Client: My target is a GNAT family acetyltransferase from Lactobacillaceae, or possibly one domain of it. Its sequence is: MEIKQVTGKSGAVFEDALAIRLAVFVREQGVPEALEKDNDDAIATHYVGYVAGQPVVTLRTVLTDQRLHIQRVATIQSARHHGYAATLMTHVLDQAQADDHVQSAYLGAQLTALGFYDRLGFTPHGDVFEEAGIMHRQMVKSLK

The binder is a nanobody, numbered sequentially along its chain, and starts as: EVQLVESGGGLVQAGGSLRLSCVASGILIYDKVLAWYRQPPGNERDWVATIYLKWIFYADSVKGRFTVSRDNAKNTLYLQMNSLEPEDTATYYCWDEANNIWGQGTLVTVSS

Co-folded model of the target and the binder:
């Protein structure tokens, strides 16, 4: 899998990231498009994994106060269960661990995804919260 | 058709214990996101606890006093409530996330 990244909301990598997010969150999960696109896209670093030239997996990161917020983790339906999301996450976490400006990573996980993030070294933190009928849990990984 | 049926509610003195049951039909519960909620009289429904596989989470107000468990052979979710307080008085509901199905509720009244 080839991994490309861009900071900000322009260029082919961002367009590929947004296409995956629209397919997964808007079309498949029913999130309103106006909520899926937000102002953080302009400050986020977007990552896309490519297999045979096809964009298959994405996530974005926002760094605030030495905490890396991982968001918008999505794999296109036809590419699921091949380990692509884990490969992309590992790539991002390895970069973050090497970066002295990053002390930890965190995300909000759907409860059905807890096993995936647990295997990557994240642990639950805070309360369970409900959003659009889906239970979520904040998960945190210390990088230092 | 998915159905959830709560039972085990009743009147109990403060400091006492109750065990609630939620029997499911139409689904197997072992790999589902299931939750307990409660609705105090005249108030909104509050989250109490959630179970998914090995993961169990509690609201701060009940942590250490309430325990969720599951019996997969009986397809039943339990809520063990210890050290009950008058503020625990509510109708308790179980909820299945995937189908957005609620039980009918079971009333718990804690007297001082």
């Amino acid at each position: 899998m080839e991994i490309k990244q861009v900071t900000g909301k322009s260029g082919a990598v961002f367009e590929d990231a947004l296409a995956i997010r629209l397919a997964v969150f808007v079309r498949e999960q029913g999130v309103p498009e106006a909520l899926e696109k937000d102002n953080d896209d302009a400050i986020a670093t977007h990552y896309v994994g490519y297999v045979a030239g096809q964009p298959v997996v994405t996530l974005r990161t926002v760094l605030t106060d030495q905490r890396l917020h991982i968001q918008r983790v999505a794999t296109i339906q036809s590419a699921r269960h091949h380990g692509y999301a884990a490969t992309l996450m590992t790539h991002v976490l390895d970069q973050a661990q090497a970066d002295d400006h990053v002390q930890s990573a965190y995300l909000g996980a759907q409860l059905t995804a807890l096993g995936f993030y647990d295997r990557l070294g994240f642990t639950p933190h805070g309360d369970v919260f409900e959003e659009a009928g889906i239970m979520h849990r904040q998960m945190v990984k210390s990088l230092k | 058709e998915v159905q959830l049926v709560e039972s085990g509610g009743g009147l109990v003195q403060a400091g006492g214990s109750l065990r609630l049951s939620c029997v499911a039909s139409g689904i197997l519960i072992y790999d589902k996101v299931l939750a307990w909620y409660r609705q105090p009289p005249g108030n909104e429904r509050d989250w109490v606890a959630t179970i998914y596989l090995k993961w169990i989470f509690y609201a701060d107000s009940v942590k250490g006093r309430f325990t969720v468990s599951r019996d997969n052979a009986k397809n039943t979710l339990y809520l063990q409530m210890n050290s009950l307080e008058p503020e625990d008085t509510a109708t308790y509901y179980c909820w299945d996330e995937a189908n957005n199905i609620w039980g009918q509720g079971t009333l718990v009244t804690v007297s001082s």

Which site are we discussing?

Consultant: A patch near the target's C-terminus, spanning a helical stretch from Leu111 to Asp118 and the loops and strands from Pro124 to Arg137. All the structures and outcomes here are computer predictions, with nothing measured. The starting nanobody has no reliable modelled position on the target.

Client: Good or bad for binding: Trp55Val, in CDR2?

Consultant: Bad, by prediction. A large aromatic ring gives way to a small branched side chain, but neither version docks convincingly, so contacts cannot explain the drop. The starting design remains the current lead.

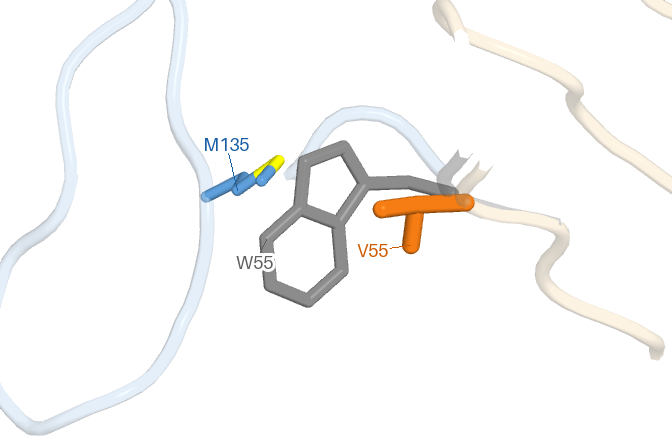
Trp55Val near target Met135, with the old binder overlaid on the new pose; in close-ups the old side chain is gray, the new one orange and target residues blue. These views use one predicted model apiece and draw its polar contacts as dashes; the text follows the consensus of the predictions, so the two can differ.

Client: What's the verdict on Glu97Phe, in CDR3?

Consultant: Unfavorable: weaker predicted binding. Trading the negative charge for a hydrophobic ring leaves the binder's placement unresolved, so I have no contacts to interpret.

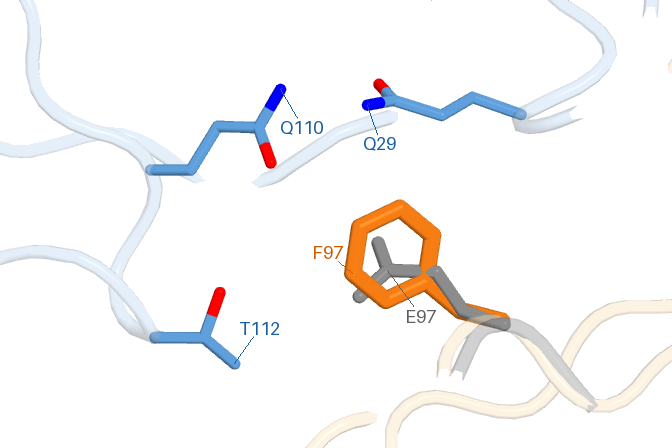
Glu97Phe with target Gln29, Gln110 and Thr112, the old binder overlaid on the new pose.

Client: Is the CDR3 mutant Trp95Tyr a stronger binder than the current lead, or a weaker one?

Consultant: A weaker one, in the model. Tyrosine stays aromatic but offers a smaller surface. With no trustworthy pose before or after, the cause is unclear.

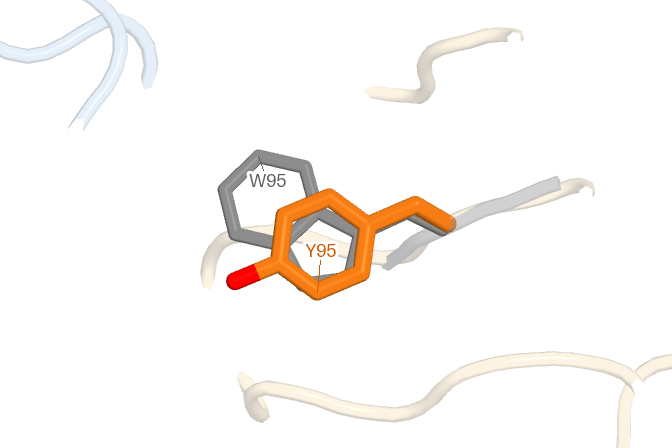
Trp95Tyr, the old binder overlaid on the new pose, with no target residue near enough to draw.

Client: Would it bind better or worse after Glu97Gln?

Consultant: Better, the prediction says, and a defined pose emerges. Binder Gln97 rests against target Ile134 and hydrogen-bonds to the backbone of Met135. Glutamine keeps glutamate's reach, loses its charge and gains a hydrogen-bond donor, which probably suits this strand. Phenylalanine's ring could not make that bond. This mutant becomes the current lead.

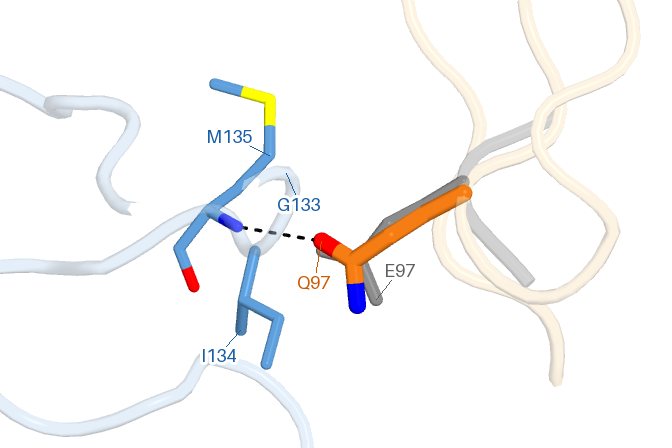
Glu97Gln with target Gly133, Ile134 and Met135.

Client: Is Val33Ser, in CDR1, good or bad?

Consultant: Very bad for predicted binding. Val33 sits against target Leu111, and with serine the docking becomes uncertain. A smaller, polar side chain is probably a poor partner for that leucine.

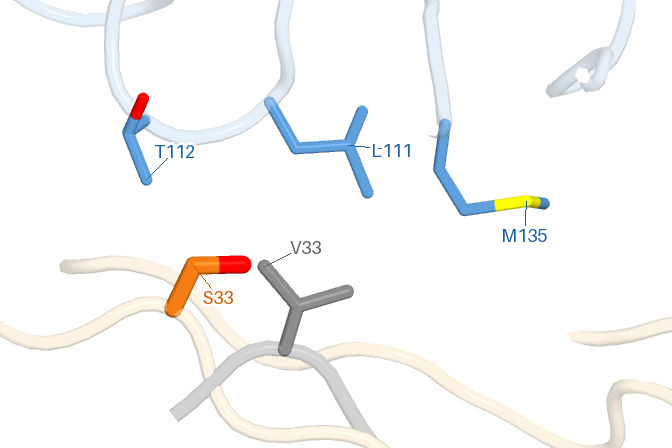
Val33Ser with target Leu111, Thr112 and Met135.

Client: And your verdict on Tyr52Asn, in CDR2?

Consultant: Strongly unfavorable: much weaker computed binding. The tyrosine lies against target Leu111 and Thr112, whereas the mutant finds no dependable pose. Asparagine presumably lacks the broad surface needed to cover that part of the helix.

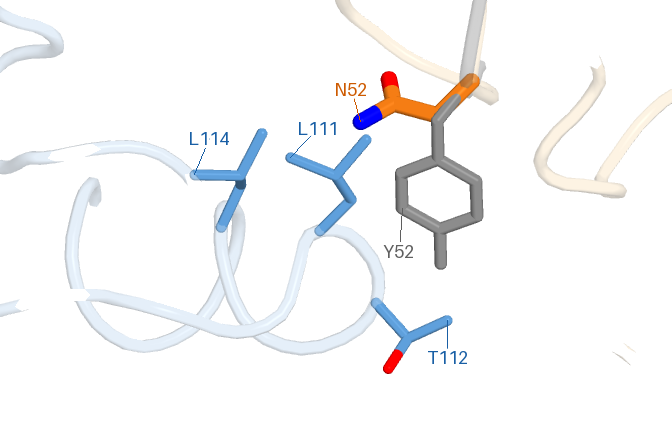
Tyr52Asn overlaid on the earlier pose, with target Leu111, Thr112 and Leu114.

Client: Does Phe57Ala, also in CDR2, make a stronger or a weaker binder?

Consultant: Neither; it is predicted to bind about equally. Phe57 nestles against target Leu114, Val128 and Arg137, while alanine only grazes Val128 and Arg137. That suggests the ring is dispensable here despite its contacts. The current lead keeps Phe57.

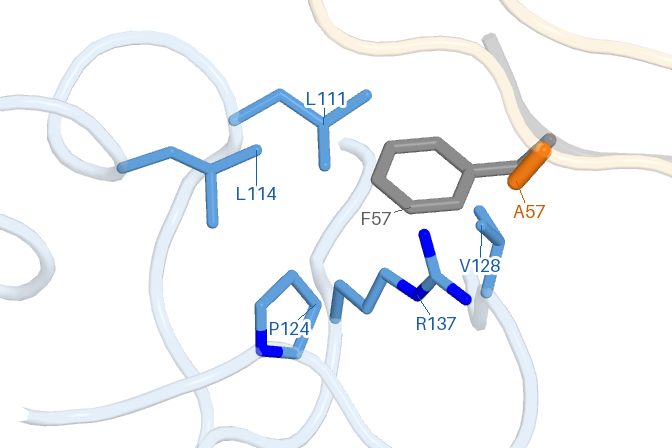
Phe57Ala with target Leu111, Leu114, Pro124, Val128 and Arg137.

Client: Better or worse after Tyr52Thr + Phe57Met?

Consultant: Far worse, going by the prediction. Both rings go, the one on target Leu111 and Thr112 and the one on Leu114, Val128 and Arg137, and no clear pose survives. The earlier single substitutions make me suspect position 52, but this pair cannot assign blame.

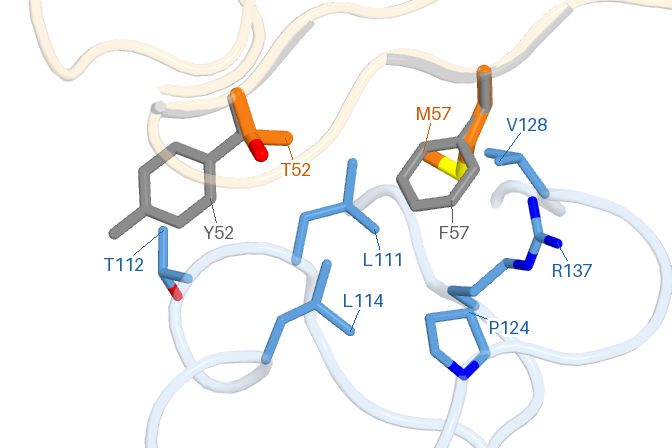
Tyr52Thr + Phe57Met overlaid on the earlier pose, with target Leu111, Thr112, Leu114, Val128 and Arg137.

Client: Good or bad: Tyr52Arg?

Consultant: Bad, with a large predicted loss. The tyrosine's contacts with target Leu111 and Thr112 give way to an uncertain placement. Arginine is large but flexible and charged, so size alone seems unable to replace tyrosine's flat face.

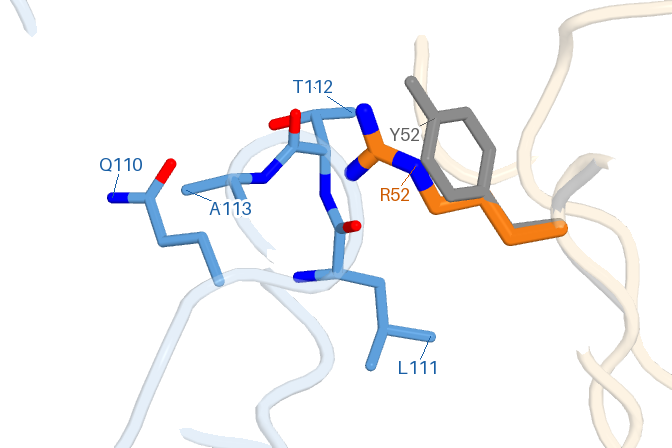
Tyr52Arg overlaid on the earlier pose, with target Gln110, Leu111, Thr112 and Ala113.

Client: What's the verdict on Ala35Arg + Phe57Tyr?

Consultant: Unfavorable: far weaker modelled binding, without a credible pose. Ala35, in CDR1, only brushes target Met135, and arginine adds bulk and charge there. Tyrosine adds a hydroxyl to the ring lying on target Leu114, Val128 and Arg137. Either could be responsible.

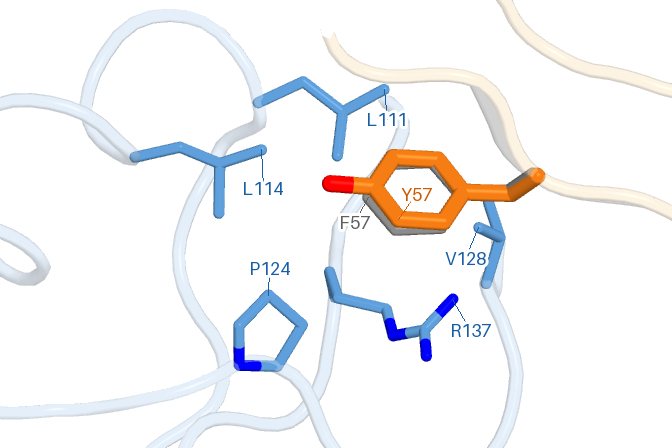
Phe57Tyr from the Ala35Arg + Phe57Tyr mutant, overlaid on the earlier pose, with target Leu114, Val128 and Arg137.

Client: Stronger or weaker than the current lead: Val33Pro + Phe57Trp?

Consultant: Much weaker, as predicted, and the pose is no longer reliable. Proline may distort the backbone where Val33 meets target Leu111, and tryptophan may crowd the space by Leu114, Val128 and Arg137. Their effects cannot be separated.

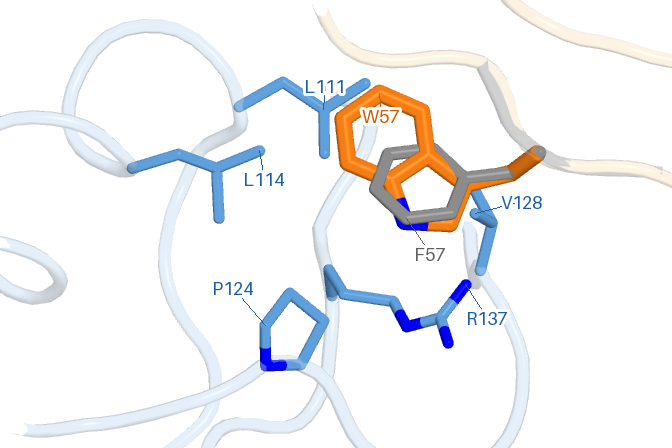
Phe57Trp from the Val33Pro + Phe57Trp mutant, overlaid on the earlier pose, with target Leu114, Val128 and Arg137.

Client: Would it bind better or worse with Tyr30Arg + Asn100Gln?

Consultant: Better, according to the model. Position 30, in CDR1, makes no consistent target contact as either residue. In CDR3, Asn100 also makes none, but the longer Gln100 touches target Gly133 and hydrogen-bonds to its backbone. That is a plausible explanation, although neither substitution appears alone to confirm it. Both enter the current lead.

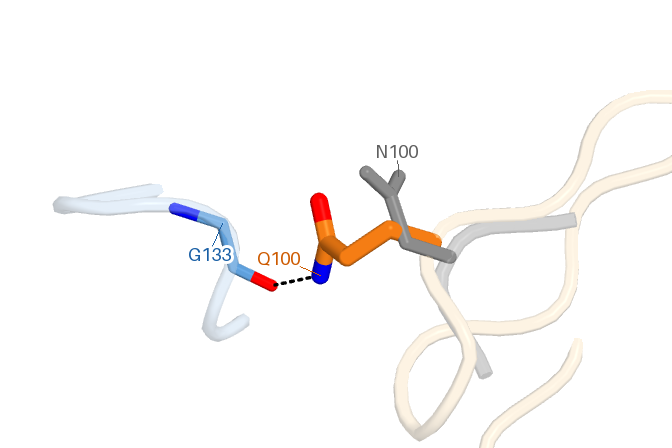
Asn100Gln from the Tyr30Arg + Asn100Gln mutant, with target Gly133.

Client: Is Gln97Thr good or bad for binding?

Consultant: Very bad, on the prediction. Gln97 provides the contact with target Ile134 and the bond to Met135's backbone, and with threonine the binder has no assured position. Threonine can hydrogen-bond too, but is probably too short to reach.

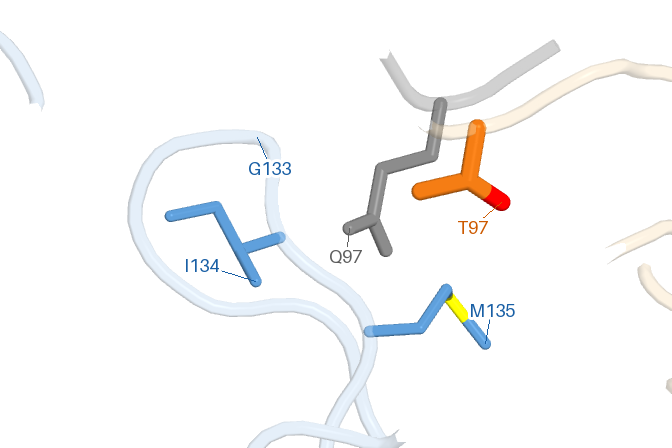
Gln97Thr with target Gly133, Ile134 and Met135.

Client: What's the verdict on Ala35Arg by itself?

Consultant: Unfavorable: predicted binding falls steeply. Alanine's light touch on target Met135 is replaced by unresolved docking, so arginine is damaging even without Phe57Tyr. I infer that a long, charged side chain fits poorly beside the methionine. The effect of Phe57Tyr alone remains unknown.

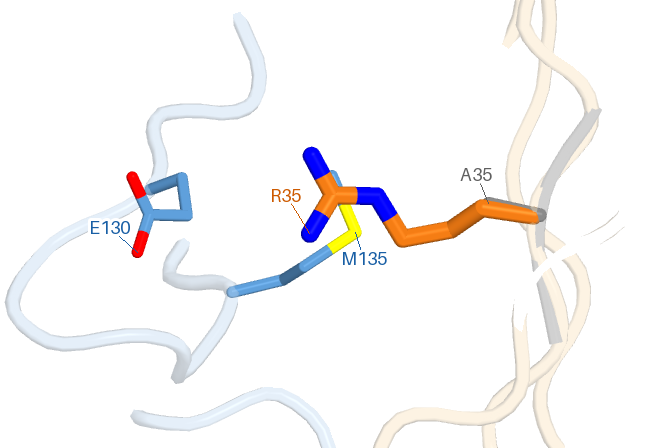
Ala35Arg overlaid on the earlier pose, with target Glu130 and Met135.

Client: Which describes Thr50Val, in CDR2: stronger or weaker?

Consultant: Much stronger, in the prediction. Thr50 touches target Met135, while valine contacts both Met135 and Leu111. Replacing a hydroxyl with a methyl preserves the shape and probably suits these hydrophobic neighbors. Binder Asp60 also no longer sits close to target Asp127, which may ease repulsion between their negative charges. This mutant is now the current lead.

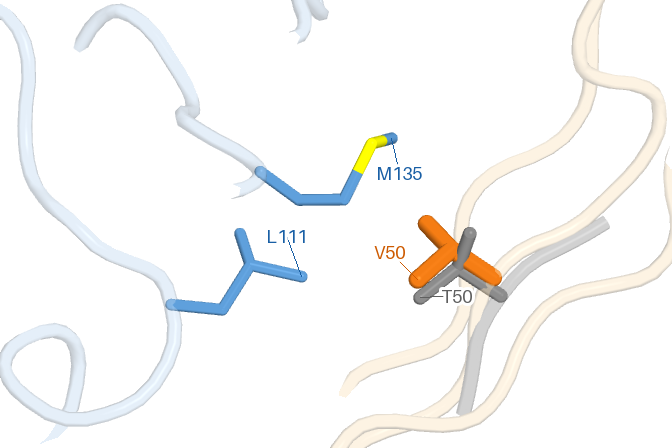
Thr50Val with target Leu111 and Met135.

Client: Better or worse after Val50Phe + Tyr52Phe?

Consultant: Far worse by computation, with no convincing pose. A ring at 50 may overfill the space valine occupies by target Leu111 and Met135. Position 52, against Leu111 and Thr112, keeps its ring but loses its hydroxyl. Crowding is my guess, but I cannot rule out a role for the hydroxyl.

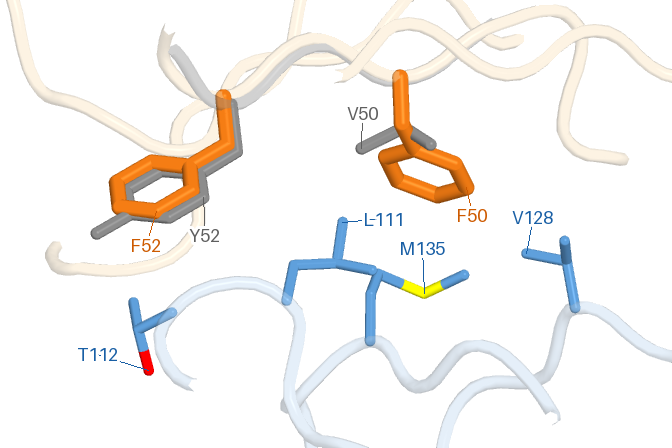
Val50Phe + Tyr52Phe with target Leu111, Thr112, Val128 and Met135.

Client: Good or bad: Tyr52Asn, now with Val50 in place?

Consultant: Bad, and again the predicted loss is large. Without tyrosine against target Leu111 and Thr112, the docking turns uncertain. The added packing at 50 apparently cannot compensate.

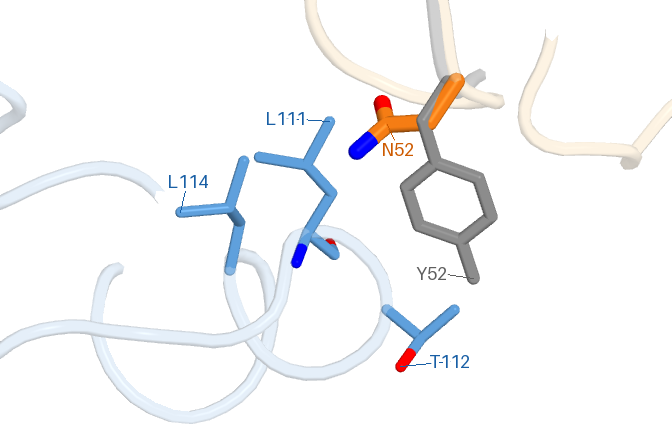
Tyr52Asn in the Val50 design, overlaid on the earlier pose, with target Leu111, Thr112 and Leu114.

Client: Which design comes out best overall?

Consultant: The one carrying Tyr30Arg + Thr50Val + Glu97Gln + Asn100Gln. It is predicted to bind far better than the start, though its modelled interface is only moderately certain. Its sequence is: EVQLVESGGGLVQAGGSLRLSCVASGILIRDKVLAWYRQPPGNERDWVAVIYLKWIFYADSVKGRFTVSRDNAKNTLYLQMNSLEPEDTATYYCWDQANQIWGQGTLVTVSS

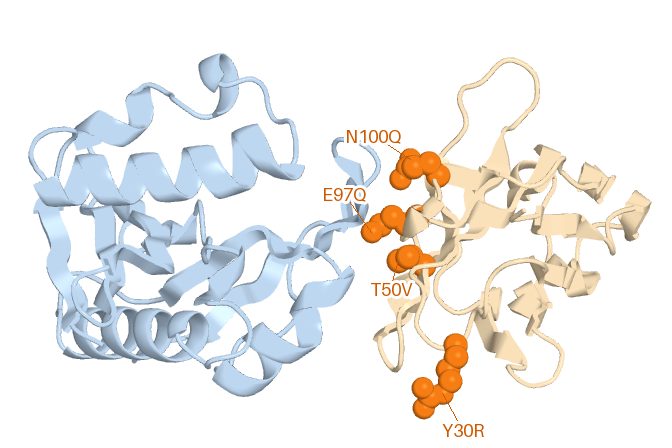
The final complex, with the target pale blue, the binder pale orange and side chains differing from the start as orange spheres.

Client: So what does this target want from a binder?

Consultant: The predictions favor hydrophobic cover over target Leu111 and Met135. Compact valines at binder positions 33 and 50 touch both, and Tyr52 covers Leu111 and Thr112. Alongside, they favor neutral amides long enough to reach the target's backbone: Gln97 to Met135 and, less certainly, Gln100 to Gly133.

Aromatic binder residues surround this center. Trp95 meets target Gly133 and Met135, framework Trp47 meets Val128 and Met135, and Trp55 meets Leu114, Asp118 and Pro124. The predictions favor keeping Trp55 and Trp95, though that evidence comes from the poorly docked start, and Trp47 is untested. Phe57 makes broad contact, yet alanine there is predicted to do about as well.

They disfavor serine at 33, arginine at 35, asparagine or arginine at 52, and glutamate, phenylalanine or threonine at 97. Proline at 33 and bigger side chains at 50 or 57 also warrant caution, although those appear only in paired substitutions.